Recognition of a Streptomyces tetratricopeptide repeat protein by a minibinder

A phenylalanine ends the target chain, presenting an aromatic ring in a loop beside a helical surface of leucines, alanine and arginines. The target is a tetratricopeptide repeat protein from Streptomyces, possibly one domain of it, and the binder is a helical protein of 85 residues. All structures and binding changes described here are computed predictions, not observations.

Target sequence: MRRVSGLDPQKVRQDAAERPADVAAQSAAADLDLVGGHVDDAFGRLVDTVRVTAGDDRNKARLHLLDLFEVVGAEDPRVTAARTALARVLF

Starting binder: SNEAALEALKVAAAQIVIEADKAVAEMRRQGPKTGDAKRTKKKLIKALKELMKDVEKFPFLPDQEQNRANLEASTKEHLALVKAQ

In the starting model, the target's terminal F91 is enclosed by binder residues K10, A13 and V17 of helix 1 and N70, L71 and S74 of helix 3. Farther along helix 1, I18 lies against target R83 and A87, while D21 and R29 form salt bridges with target R62 and E70. Each candidate is compared with the reference, the best design up to that point. Substitutions always refer to the binder.

1. E7D, K10A and D63G together bring a large decline in predicted affinity from the starting reference. The model cannot place this candidate reliably on the target. Neither E7 in helix 1 nor D63 in a loop has a stable target contact beforehand, whereas K10 rests against target F91. Removing the lysine's long hydrocarbon stem may uncover the ring, but the three effects cannot be separated.

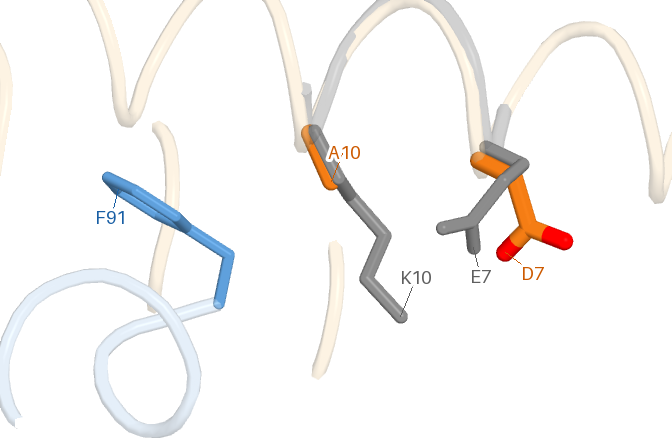
K10A and E7D near target F91, with the candidate laid onto the earlier pose, old side chains in gray, new ones in orange and target residues in blue. Each close-up shows one of several predicted models, with close polar atoms joined by dashes; a bond that most other predictions lack is treated as absent in the text.

2. For A14L with L71M, the computed change in binding is negligible, and the reference stands. A14 only grazes target A87 and F91, while the larger leucine reaches R83, L86 and A87. M71 meets F91 as L71 does. The binder shifts, gaining a salt bridge from its E7 to target R88, among other contacts, but drawing V17 away from F91 and K22 away from R83. Gains and losses may roughly cancel.

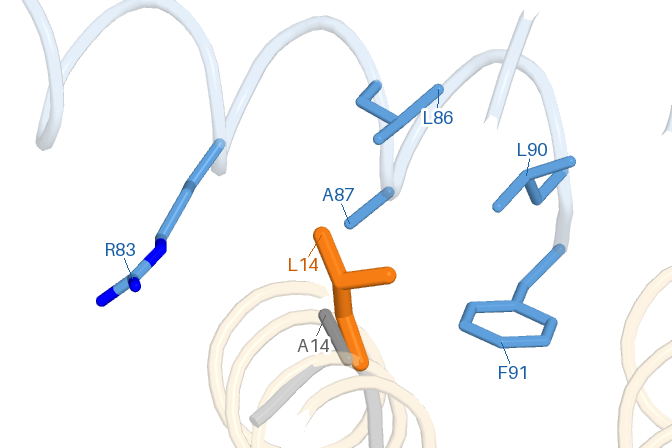
A14L beside target R83, L86, A87, L90 and F91, with the old binder laid onto the new pose.

3. In silico, E7D, A14L and K43V should raise affinity, and this candidate becomes the reference. L14 again lies against target R83, L86 and A87, and D7 pairs with R88. Position 43, in helix 2, has no lasting target contact as either lysine or valine. The pose moves so that binder K10 meets A87, V11 meets T84 and I18 meets L66, while V17 leaves F91, I18 leaves A87 and D21 leaves L66. Fuller nonpolar packing and the salt bridge are plausible contributors, though no substitution is isolated.

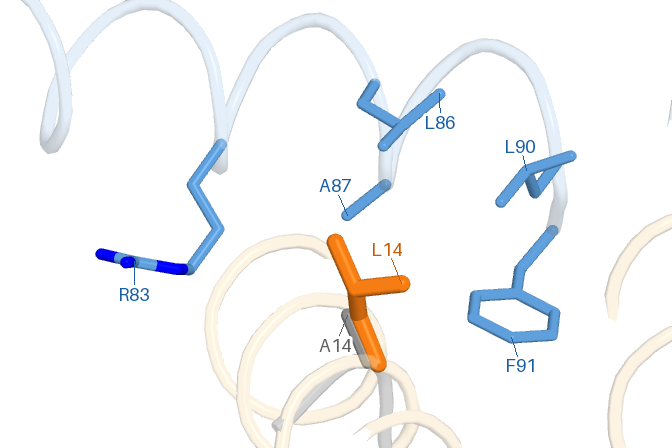
A14L among target R83, L86, A87, L90 and F91, with the previous binder superposed on the new pose.

4. With R29A, the binder is predicted to hold the target more firmly, and the substitution is carried forward. The starting salt bridge from this helix 1 arginine to target E70 is no longer stable in the reference, and alanine makes no persistent contact either. The contacts do not explain the gain.

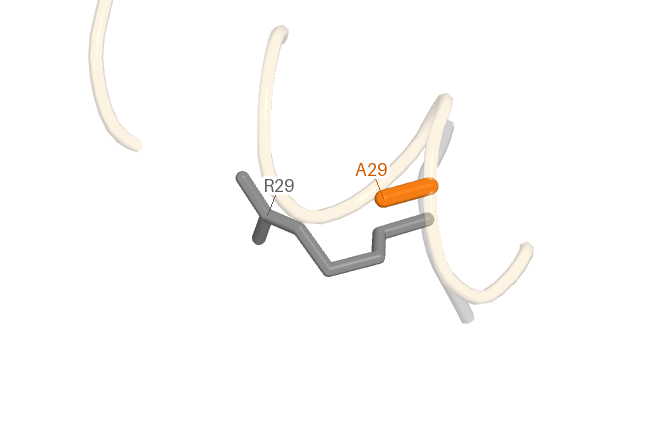
R29A, with the old binder laid onto the new pose and no target residue near enough to be drawn.

5. According to the prediction, A13V, I18L and L71G make the binder much worse at holding the target. No credible pose emerges. In the reference, A13 and L71 flank target F91 and I18 touches L66. Glycine removes a side chain beside the ring and tends to weaken helices, making it a reasonable but unproven suspect.

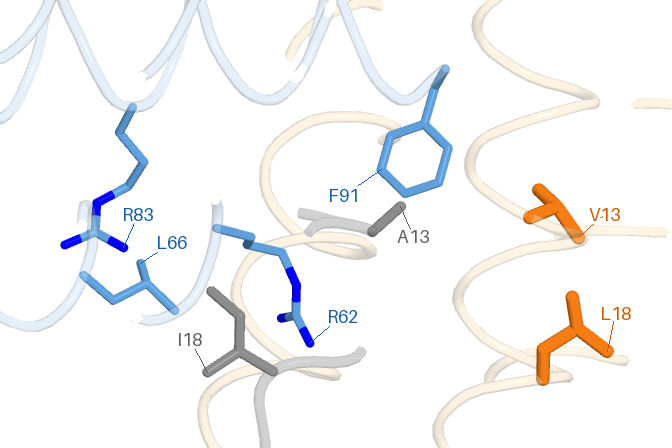
I18L and A13V near target R62, L66, R83 and F91, with the candidate laid onto the earlier pose.

6. Introducing L14E sharply decreases the modelled affinity. Leucine packs against target L86 and A87, whereas glutamate, in a shifted pose, touches A87 and F91 and loses L86. The likely cost is that of placing a carboxylate, which prefers water, against a nonpolar patch.

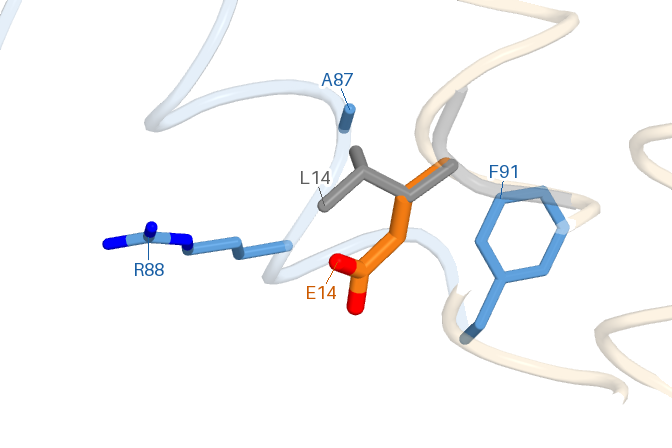
L14E beside target A87, R88 and F91, with the old binder laid onto the new pose.

7. A13F, D21V and L71S give a steep decline in predicted affinity, and the binder's placement becomes uncertain. In the reference, A13 and L71 contact target F91 and D21 pairs with R62. Phenylalanine may crowd the ring, serine offers it little nonpolar surface, and valine cannot form a salt bridge. Any of these could contribute.

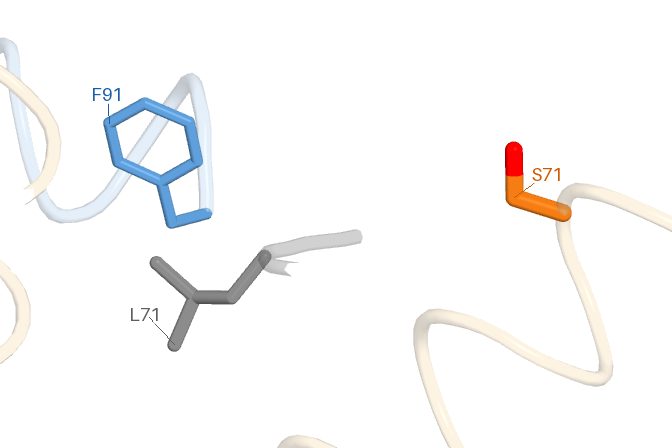
L71S near target F91, with the candidate laid onto the earlier pose.

8. For A13V with L14D, the computed change is a decrease in binding. Valine keeps alanine's contact with target F91. Aspartate gives up leucine's packing on L86 and A87, touches F91 and forms a salt bridge with R62, which binder D21 then loses. The charge pair is merely exchanged, and as with glutamate, lost nonpolar packing probably matters, although A13V may share the cost.

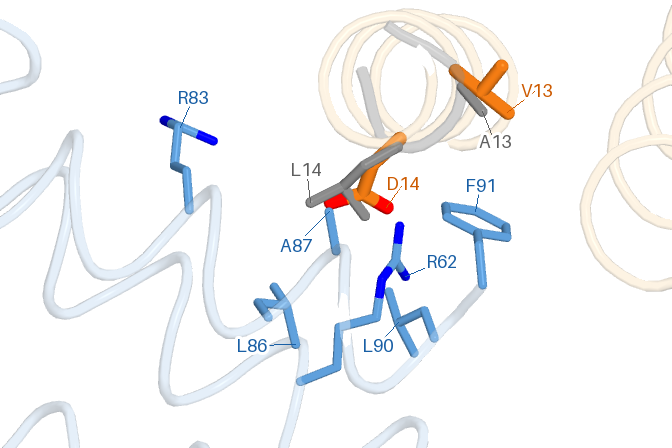
L14D and A13V with target R62, R83, L86, A87, L90 and F91.

9. In silico, V11I and N67V should lower affinity. Isoleucine touches target T84 just as valine does. In helix 3, N67 both lies against F91 and hydrogen bonds to its backbone, and V67 retains only the packing. The missing hydrogen bond is the more evident explanation, but it is not tested alone.

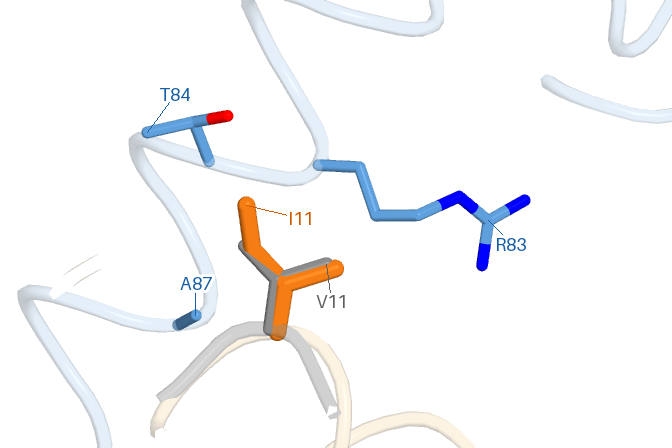
V11I beside target R83, T84 and A87.

10. With L71M alone, the binder is expected to hold the target less firmly. Both side chains contact target F91, so the difference may lie in shape, with branched leucine fitting the ring better than flexible methionine. This suggests that L71M may have masked a benefit of A14L in candidate 2.

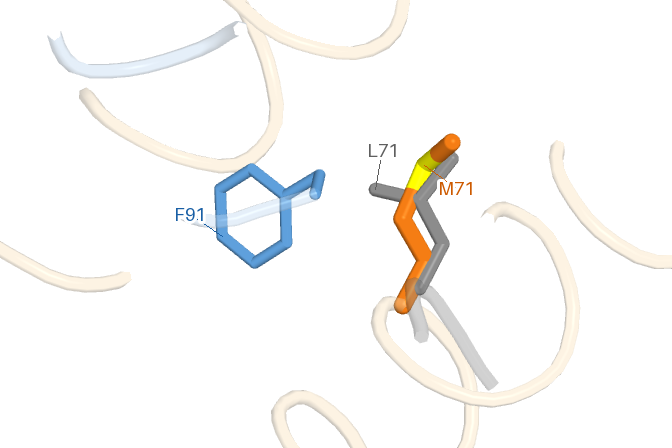
L71M beside target F91.

11. According to the prediction, D7E and D21E make the binder better at holding the target, and both enter the reference. Each lengthens an acidic side chain by one methylene group. E7, the starting residue restored, keeps the salt bridge to target R88 and adds packing on T84, while E21 keeps the bridge to R62. Binder L14 also regains R83, and K22 pairs with target E70. Longer reach may let helix 1 settle more closely, although the two contributions are unresolved.

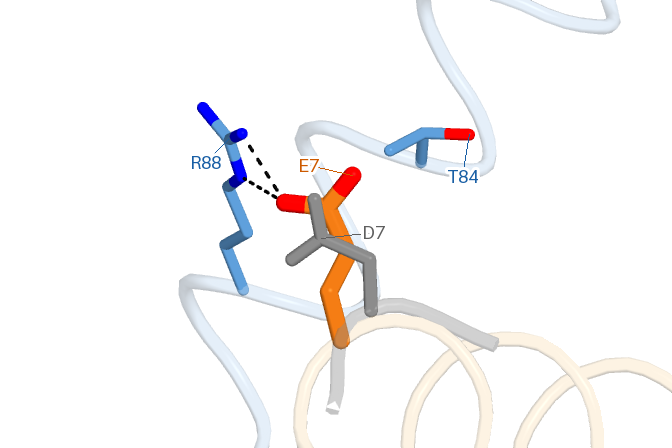
D7E with target T84 and R88.

12. Introducing E7G and L71Y greatly decreases the predicted affinity, leaving no dependable model of the complex. Glycine cannot reproduce the contacts of E7 with target T84 and R88, and tyrosine may be too bulky for the place L71 occupies beside F91. Either or both could be responsible.

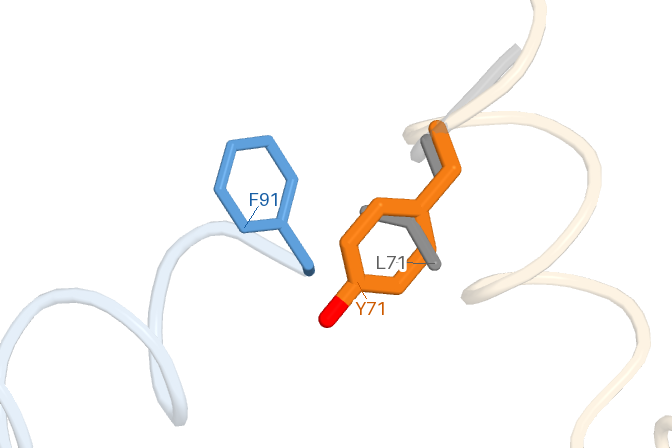
L71Y near target F91, with the candidate laid onto the earlier pose.

13. I18F, L71R and S74D produce a large decline in computed affinity. I18 contacts target L66 and R83, but F18 keeps only L66. D74 trades serine's contact with F91 for a salt bridge to R62. R71 still touches F91 and adds packing and a backbone hydrogen bond with L90, yet brings its positive charge near target R58 and R62. As the pose shifts, binder F58 and F60 reach F91, N70 leaves it, and the hydrogen bond from N67 moves to the backbone of V89. Repulsion and rearrangement around the ring may outweigh the new contacts.

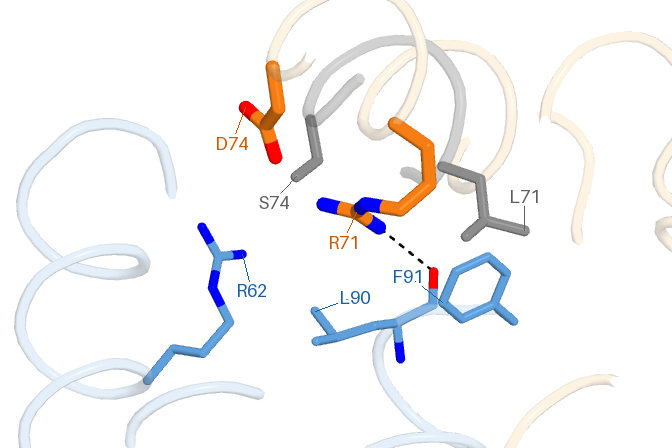
L71R and S74D with target R62, L90 and F91, the old binder being laid onto the new pose.

14. For I18M, the predicted change is a decrease in binding. Methionine preserves the contact with target L66 but loses R83. Isoleucine's branched shape appears better suited to touching both, so hydrophobicity alone seems insufficient here.

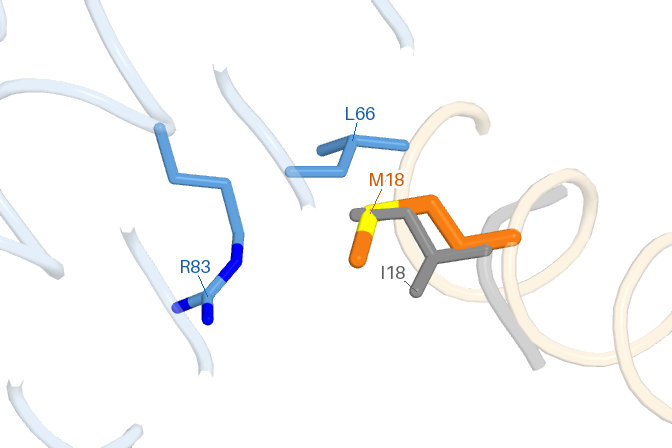
I18M with target L66 and R83.

15. In silico, I18N and Q66N should lower affinity substantially. Binder position 66, in helix 3, only brushes target F91 before and after. N18 keeps target L66 and gains a hydrogen bond to R62 but, like methionine and phenylalanine, loses R83. That bond probably compensates poorly for the reduced nonpolar packing, though an effect of Q66N is not excluded.

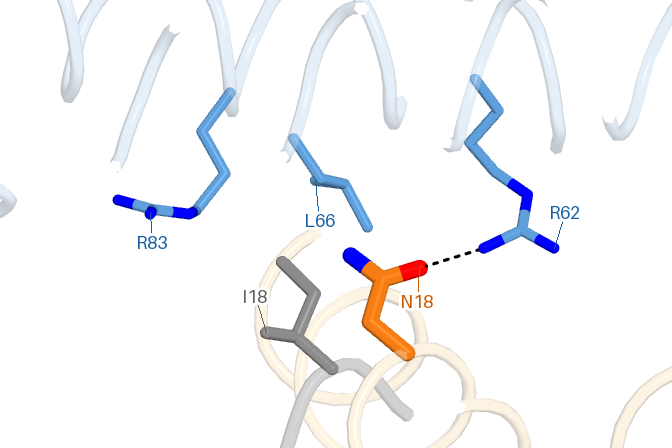
I18N with target R62, L66 and R83.

16. With I18A, N70G and L71I, the binder is predicted to hold the target far less firmly, and its position is unresolved. Alanine is probably too short to span target L66 and R83 as I18 does. N70 and L71 both line the space around F91, where glycine removes a side chain and isoleucine moves a branch. The loss cannot be assigned to any one substitution.

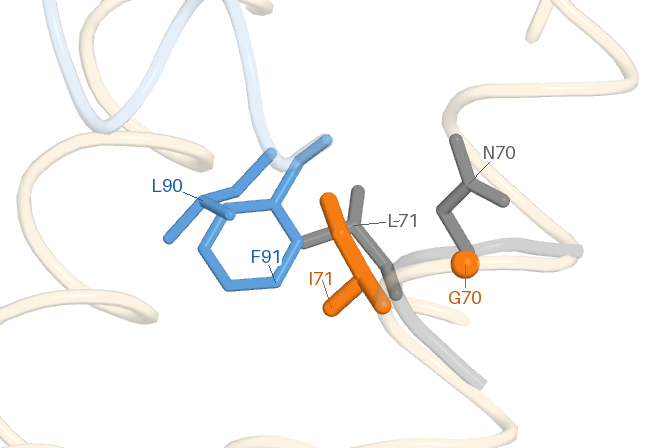
N70G and L71I near target L90 and F91, with the candidate laid onto the earlier pose.

Candidate 11 is the best design overall, with a confidently modelled interface and predicted binding far better than that of the start. Its net substitutions are A14L, D21E, R29A and K43V.

Final binder: SNEAALEALKVAALQIVIEAEKAVAEMRAQGPKTGDAKRTKKVLIKALKELMKDVEKFPFLPDQEQNRANLEASTKEHLALVKAQ

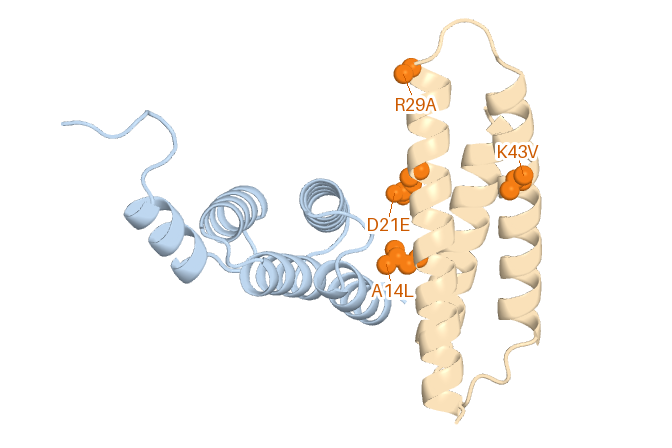
The final complex, with the target in pale blue, the binder in pale orange and side chains that differ from the start as orange spheres.

The predictions favor a binder that encloses target F91 with K10, A13, N67, N70, L71 and S74, with leucine preferred at 71 and a side chain at 67 that can hydrogen bond to the target backbone. Along helix 1, they favor branched nonpolar residues: V11 on target T84, L14 on R83, L86 and A87, and I18 across L66 and R83. Complementary charges border this core, with binder E7 and E21 reaching target R88 and R62, and K22 meeting E70. The predictions disfavor acidic residues at 14 and methionine at 18 or 71. Every other replacement at 18 or 71 also fares poorly, though only in combination with further substitutions. A new salt bridge or hydrogen bond appears to be a poor exchange for well-fitted nonpolar packing on this target.